# Variants of a nanobody against a DUF5615 protein

The target is a DUF5615 domain-containing protein from Micromonosporaceae.

Target sequence: MTGLLLGEMYPPSLAQQLRDAGHDAVAVLDIEVGLASKTDEDVLAWAARNNRCVVTENVADFLRLAHQGAGHAGLILVTRRRFPRTRSGLHRLGKALTDFLSTETPPGRDQILWLPDS

Starting nanobody, numbered sequentially along its chain: EVQLVESGGGVVQPGGSLRLSCAASGFTFSLASFYWYRQAAGIERELIASISSGGSTLYVDSVKGRFTISRDNSENTMYLQMNSLRAEDTGLYYCAAHVPSRRGRYGIMVLYWGQGTLVTVSS

Backbone model:
Amino acid sequence: MTGLLLGEMYPPSLAQQLRDAGHDAVAVLDIEVGLASKTDEDVLAWAARNNRCVVTENVADFLRLAHQGAGHAGLILVTRRRFPRTRSGLHRLGKALTDFLSTETPPGRDQILWLPDS
Amino acid sequence: EVQLVESGGGVVQPGGSLRLSCAASGFTFSLASFYWYRQAAGIERELIASISSGGSTLYVDSVKGRFTISRDNSENTMYLQMNSLRAEDTGLYYCAAHVPSRRGRYGIMVLYWGQGTLVTVSS
């Protein structure tokens, strides 16, 4: 099962929420992951090496990186309009990701998925 | 099923021209984004040009001004016009497409690849 890597815009507590729901998730901002100061290129390369699907709202940069031929273990793209980084928006995102992971397989190598609202 | 079939590769002298074609089927052509990649011996496959569904283009510096990517939505075909070819342009050229699709209620994009067409630039 491919684990998730939540982008730097998301708090570690969101990854914890997913883990509490039984899913393999870590965040760029988790201290033990060690990616907090890294570029999007470094983050995507790390995720590919560690077989983790990146969850991000940084759509343009990650699409560009994926198109440059670097392999990746999947991308889940989130819009700030549907999932603002407010308390309620992050809660909805956590629920949407949990619901997705309960019913679907995460996108695999070189696949990109847009996360809809519930 | 999605298919991408490249053609137009061959042997050409430096300074010459070739036109590559990528015939596509199995999806709605006008909604997809298309890419040309190339792979020289001993080098990782690299993106060289892209064209969005809306017609916006992007080129890497090494081909900018010499190569032109285009699409013909009525013929379901994407093209790469290659001019002023150099020996370092030798390689296997791949057409690729990001094809919008659906997985349940989720929109997805899947990257599909053609089989490649060989371009050799030699005197």
């Amino acid at each position: 099962m491919t684990g998730l890597l939540l982008g730097e815009m998301y708090p570690p507590s969101l990854a914890q929420q997913l883990r509490d729901a039984g899913h393999d998730a870590v965040a760029v901002l988790d201290i033990e992951v060690g990616l907090a100061s890294k570029t999007d290129e470094d983050v995507l390369a790390w995720a590919a090496r560690n077989n983790r699907c990146v969850v991000t709202e940084n759509v343009a940069d990650f699409l560009r990186l994926a198109h440059q031929g670097a392999g990746h273990a999947g991308l889940i793209l989130v819009t700030r309009r549907r999932f603002p980084r407010t308390r309620s928006g992050l809660h909805r995102l956590g629920k949407a990701l949990t619901d997705f992971l309960s019913t679907e397989t995460p996108p695999g190598r070189d696949q990109i998925l847009w996360l809809p609202d519930s | 099923e999605v298919q991408l079939v490249e053609s137009g590769g061959g042997v050409v002298q430096p300074g010459g021209s070739l036109r590559l074609s990528c015939a596509a089927s199995g999806f709605t052509f006008s909604l997809a984004s298309f890419y040309w990649y190339r792979q020289a011996a001993g080098i990782e496959r690299e993106l060289i040009a892209s064209i969005s569904s809306g017609g916006s283009t992007l080129y890497v510096d090494s081909v900018k001004g010499r190569f032109t990517i285009s699409r013909d939505n009525s013929e379901n075909t994407m093209y790469l016009q290659m001019n002023s070819l150099r020996a370092e342009d030798t390689g296997l050229y791949y057409c690729a497409a990001h094809v919008p699709s659906r997985r349940g209620r989720y929109g997805i994009m899947v990257l599909y690849w053609g089989q490649g067409t060989l371009v050799t630039v030699s005197s």

Every structure and binding outcome here is a computed prediction, and none has been measured.

## 1. Y106M and M109L

Both mutations lie in the binder's CDR3 loop. Y106 rests against target F100, E104, L113 and P116, while M109 hydrogen-bonds backbone to backbone with target I112. The variant is predicted to bind far more loosely than the starting design and has no reliable pose. Flexible methionine may cover this largely nonpolar patch less well than an aromatic ring, though M109L could contribute.

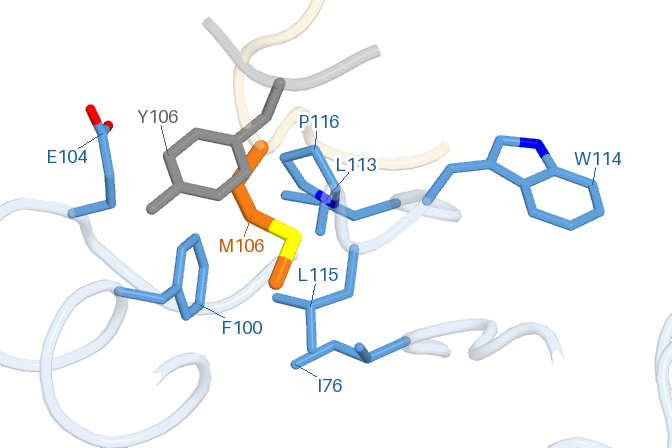
Y106M overlaid on the earlier pose, with the old side chain gray, the new one orange and target residues, including F100, L113 and P116, blue. Throughout, dashed lines are the polar contacts of just the one model drawn; the text goes by what most predictions agree on, which may be fewer bonds.

## 2. R105G

In CDR3, R105 donates a hydrogen bond to the backbone of target D117. The prediction for glycine is a probable loss in affinity relative to the start. No dependable pose emerges. Besides removing the side chain, glycine frees the backbone, which may leave this loop less ordered.

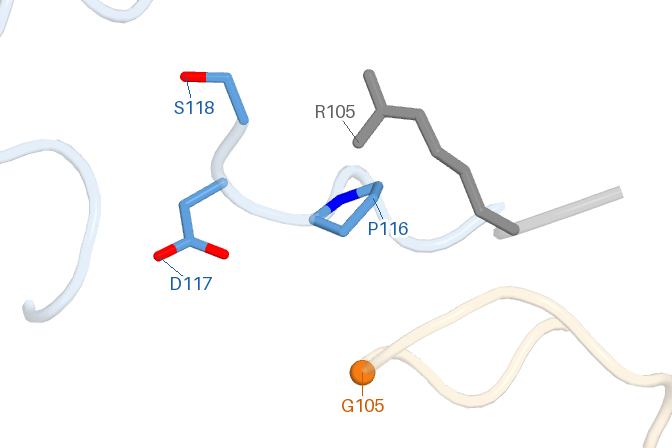
R105G overlaid on the earlier pose, near target P116, D117 and S118.

## 3. Y106P

This mutation replaces only the binder tyrosine that covers target F100, E104, L113 and P116. Following it, the target is expected to be bound far worse than by the starting design. The binder cannot be placed with confidence. Proline probably leaves much of the patch uncovered and may also distort the loop.

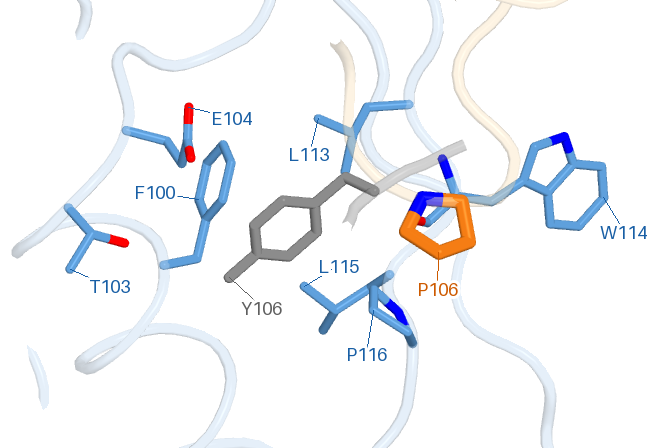
Y106P overlaid on the earlier pose, facing target F100, E104, L113 and P116.

## 4. R105G and G107L

Binder R105 reaches the backbone of target D117, and nearby G107 forms a main-chain hydrogen bond with target W114. Modelling estimates that mutating both diminishes binding relative to the start. The pose is uncertain, and since R105G alone also does worse, leucine's effect is unclear.

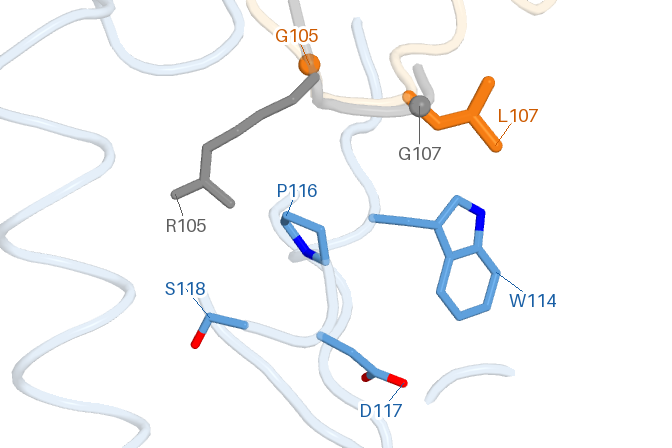
R105G and G107L with target W114, P116, D117 and S118.

## 5. H98K

At the base of CDR3, H98 lies against target H67 and hydrogen-bonds to it. The lysine variant is predicted to bind more loosely than the start. Its contacts cannot be assigned, but a long, positively charged side chain may fit poorly beside the target histidine.

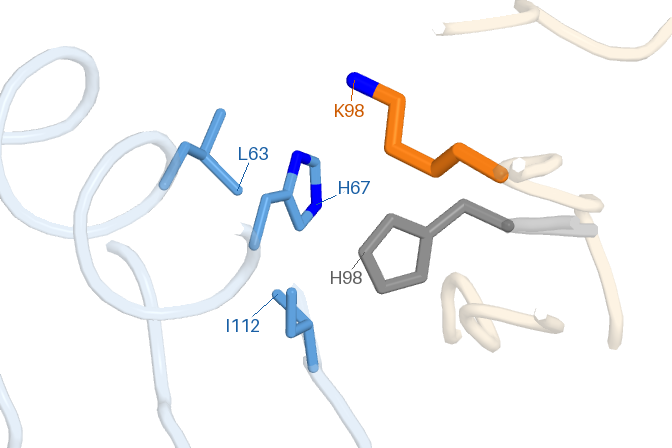
H98K with target L63, H67 and I112.

## 6. Y35A and Y106V

Y35 in CDR1 touches and hydrogen-bonds to target H67, while binder Y106 covers the patch around target F100. The computed result is probably a large loss in affinity against the start. No trustworthy pose results. Smaller side chains plausibly leave gaps at both sites, though their shares of the loss cannot be separated.

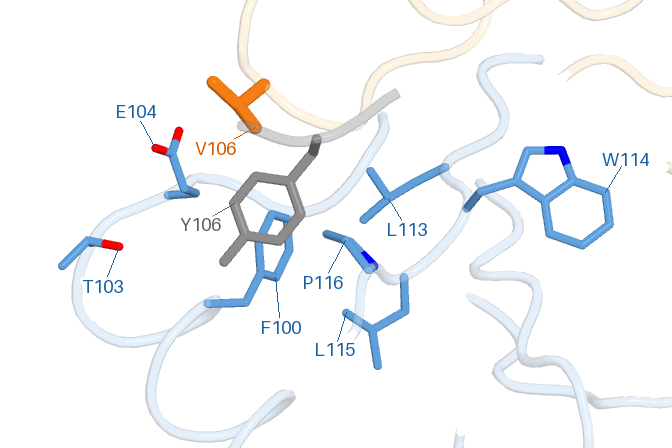
Y106V with target F100, E104, L113 and P116.

## 7. R105Y

Tyrosine replaces the binder arginine that bonds to the backbone of target D117. After this mutation, the target is expected to be bound about as well as by the starting design, which remains the best so far. The pose changes, and Y105 only grazes target T103. Arginine thus seems dispensable, although the altered pose complicates the comparison.

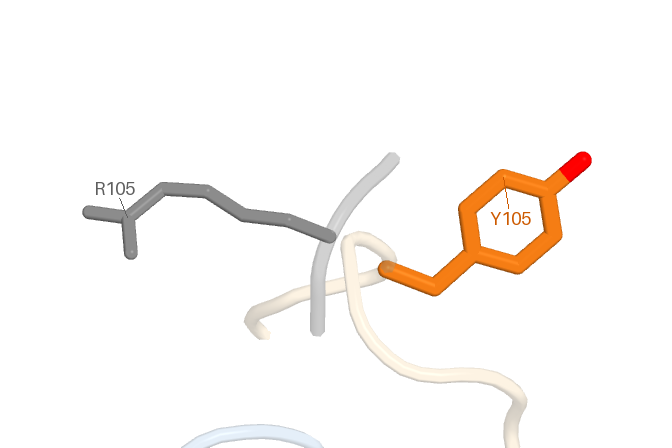
R105Y with the old binder overlaid on the new pose and no target residue near enough to draw.

## 8. R105F and G107Y

Aromatic residues replace binder R105 and G107, which bond to the backbones of target D117 and W114, respectively. The pair is estimated to weaken binding relative to the start. No clear pose is obtained. A bulky residue at 107 may hinder the backbones' close approach, but that effect is not isolated.

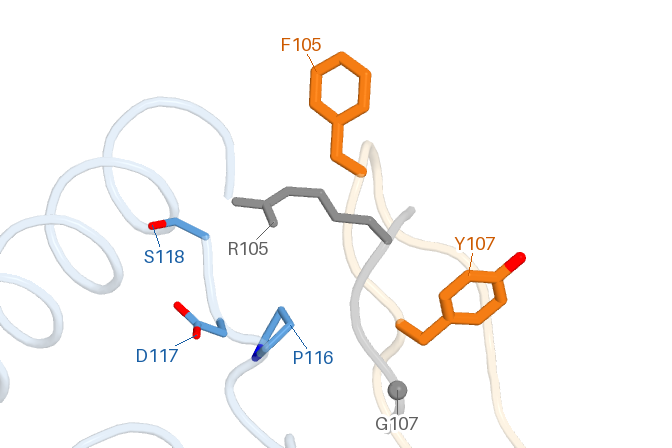
R105F and G107Y with target P116, D117 and S118.

## 9. I108L and V110T

In CDR3, I108 only brushes target I112 and L113, and V110 has no lasting contact. The variant is predicted to bind more tightly than the start, and both mutations are carried forward.

L108 now settles against target L113, while T110 lightly touches target D110 and Q111. Binder R105 and L111 gain packing against target P116 and D110, respectively, although framework Y37 loses its hydrogen bond to the backbone of target H67. Leucine branches farther from the backbone than isoleucine and may fit better, while threonine's hydroxyl may suit its polar neighbours. Either could account for the gain.

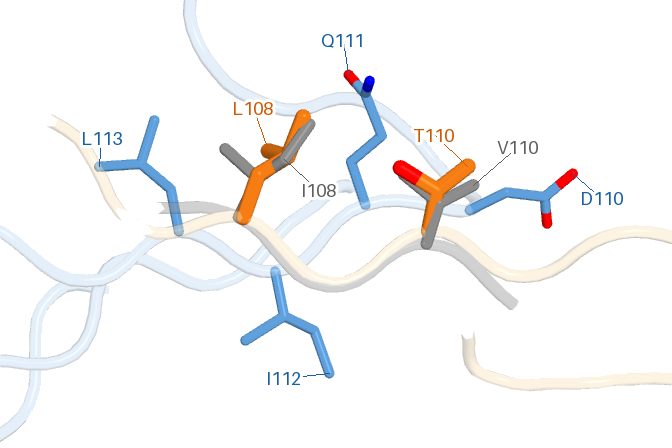
I108L and V110T beside target D110, Q111, I112 and L113.

## 10. R105E and G107M

Binder R105 now contacts target P116 as well as D117, and G107 still pairs with target W114. The forecast is a probable steep loss in affinity against the best design so far. The pose is unresolved. Glutamate may be repelled by target D117, and methionine may disturb the backbone pairing.

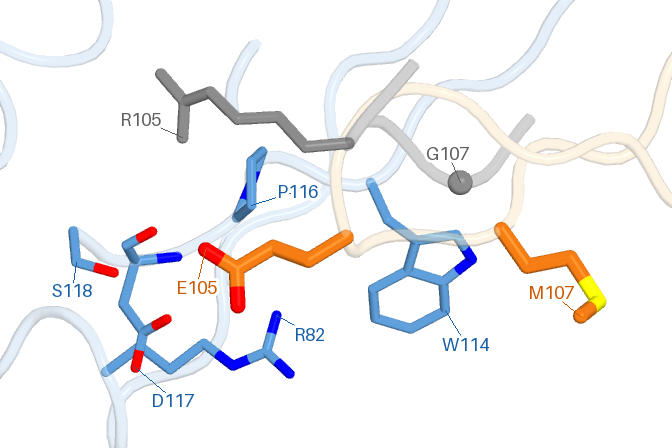
R105E and G107M overlaid on the earlier pose, near target R82, W114, P116 and D117.

## 11. Y35H and S50F

Binder Y35 leans on target H67, whereas S50 in CDR2 makes no consistent contact. With both mutated, the target is expected to be bound about as well as by the best design so far, and neither mutation is kept.

H35 and F50 both lie against target H67, H35 hydrogen-bonds to its backbone, and binder Y37 gains contact with target G69. The contacts do not explain why these additions bring no benefit.

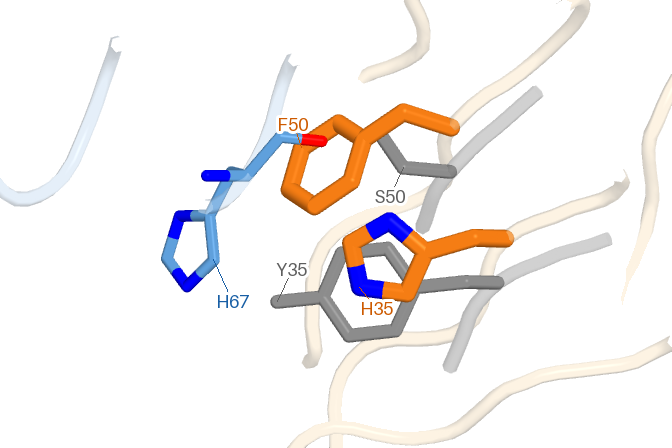
Y35H and S50F around target H67.

## 12. H98S

In the best design so far, binder H98 merely skims target I112. Modelling estimates that serine boosts binding, and the mutation is kept.

S98 hydrogen-bonds to target H67. Binder Y37 regains its bond to that residue's backbone and presses against target H67 and G69, while binder L47 and L111 lose packing with target Q68 and D110, respectively. A small polar residue may give H67 room to settle against the binder, which the longer lysine would not.

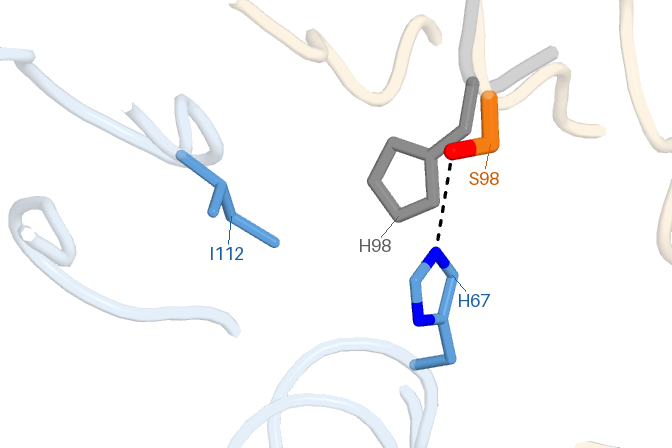
H98S with target H67 and I112.

## 13. Y35S and G107Y

Binder Y35 sits against target H67, and G107 pairs with the backbone of target W114. The variant is predicted to bind more loosely than the best design so far.

S35 has no persistent contact, and Y107 loses the backbone bond, only brushing target I112, L113 and W114. Binder S98 also loses its bond to target H67. New hydrogen bonds from binder R103 and R105 apparently cannot offset the disruption at both sites.

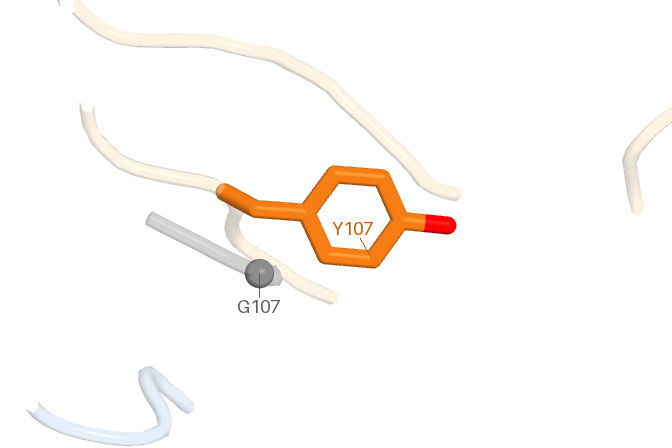
G107Y, with no target residue close enough to appear.

## 14. R105G and G107P

At this stage binder R105 rests on target P116, and G107 bonds to target W114. The prediction is a probable gain in affinity over the best design so far, and both mutations are retained.

G105 makes no stable contact. P107 preserves the backbone bond, which proline can accept through its carbonyl, and adds packing against W114. Binder R103 gains hydrogen bonds to target P106 and Q111, and binder Y106 reaches target L115. Since R105G alone does worse in the starting design, proline may stiffen the loop enough to accommodate it, though the designs also differ elsewhere.

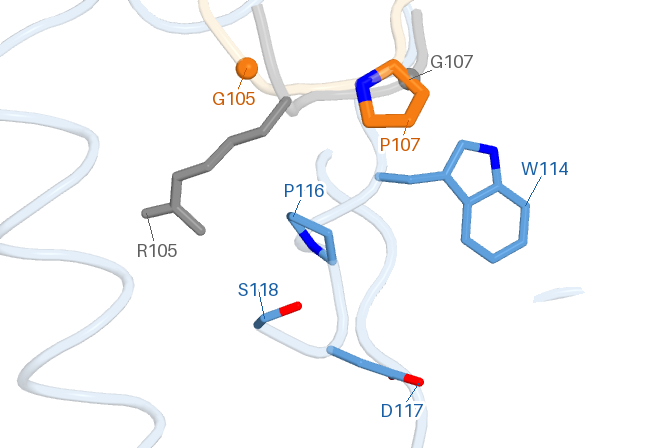
R105G and G107P with target W114, P116, D117 and S118.

## 15. S98F and M109E

Binder S98 now touches target H67 only lightly, while M109 pairs with the backbone of target I112. Following these mutations, the target is expected to be bound far worse than by the best design so far.

F98 contacts target H67 and I112, and E109 keeps the backbone bond. However, binder Y35 and T110 lose their hydrogen bonds to target H67 and Q111, respectively. Phenylalanine may crowd the site, or glutamate may bring charge too near nonpolar groups.

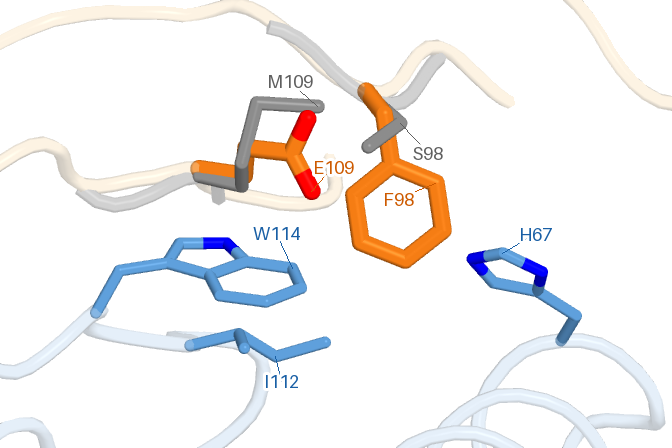
S98F and M109E with target H67, I112 and W114.

## 16. L108G and T110R

Binder L108 lies across target Q111 and L113, and T110 touches and hydrogen-bonds to the same glutamine. The mutations are estimated to diminish binding sharply relative to the best design so far. No reliable pose remains. Glycine probably sacrifices packing, and arginine may be too long to reproduce threonine's bond.

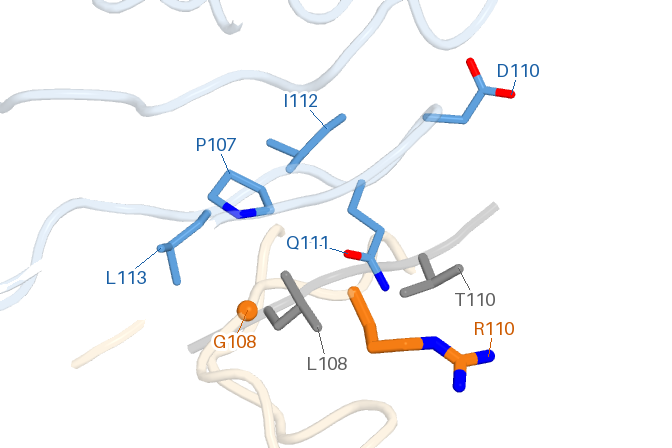
L108G and T110R with target P107, D110, Q111, I112 and L113.

## What this target wants from a binder

The best design overall is variant 14, carrying H98S, R105G, G107P, I108L and V110T. It has a confidently modelled interface and is predicted to bind far better than the start.

Final sequence: EVQLVESGGGVVQPGGSLRLSCAASGFTFSLASFYWYRQAAGIERELIASISSGGSTLYVDSVKGRFTISRDNSENTMYLQMNSLRAEDTGLYYCAASVPSRRGGYPLMTLYWGQGTLVTVSS

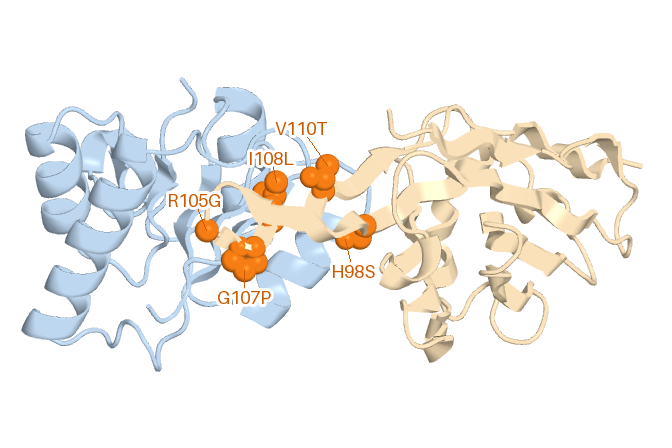
The final complex, with the target pale blue, the binder pale orange and side chains that differ from the start as orange spheres.

The predictions favor a CDR3 that runs alongside the target backbone, with binder positions 107, 109 and 111 bonding to target W114, I112 and D110. Along this stretch they favor tyrosine at 106 over the patch around target F100, compact proline at 107 together with glycine at 105, and nonpolar leucine at 108 together with small, polar threonine at 110. Binder R103 adds hydrogen bonds nearby.

A second site centres on target H67, held by binder Y35, Y37 and L111, with a small polar residue preferred at 98. Framework W113 bridges the sites by contacting target G69 and D110.

The predictions disfavor replacing binder Y106, lysine at 98, and glycine at 105 on its own. Large side chains at 107, alanine or serine at 35, and the pairs S98F with M109E and L108G with T110R also fare poorly, though that evidence comes only from combined mutations.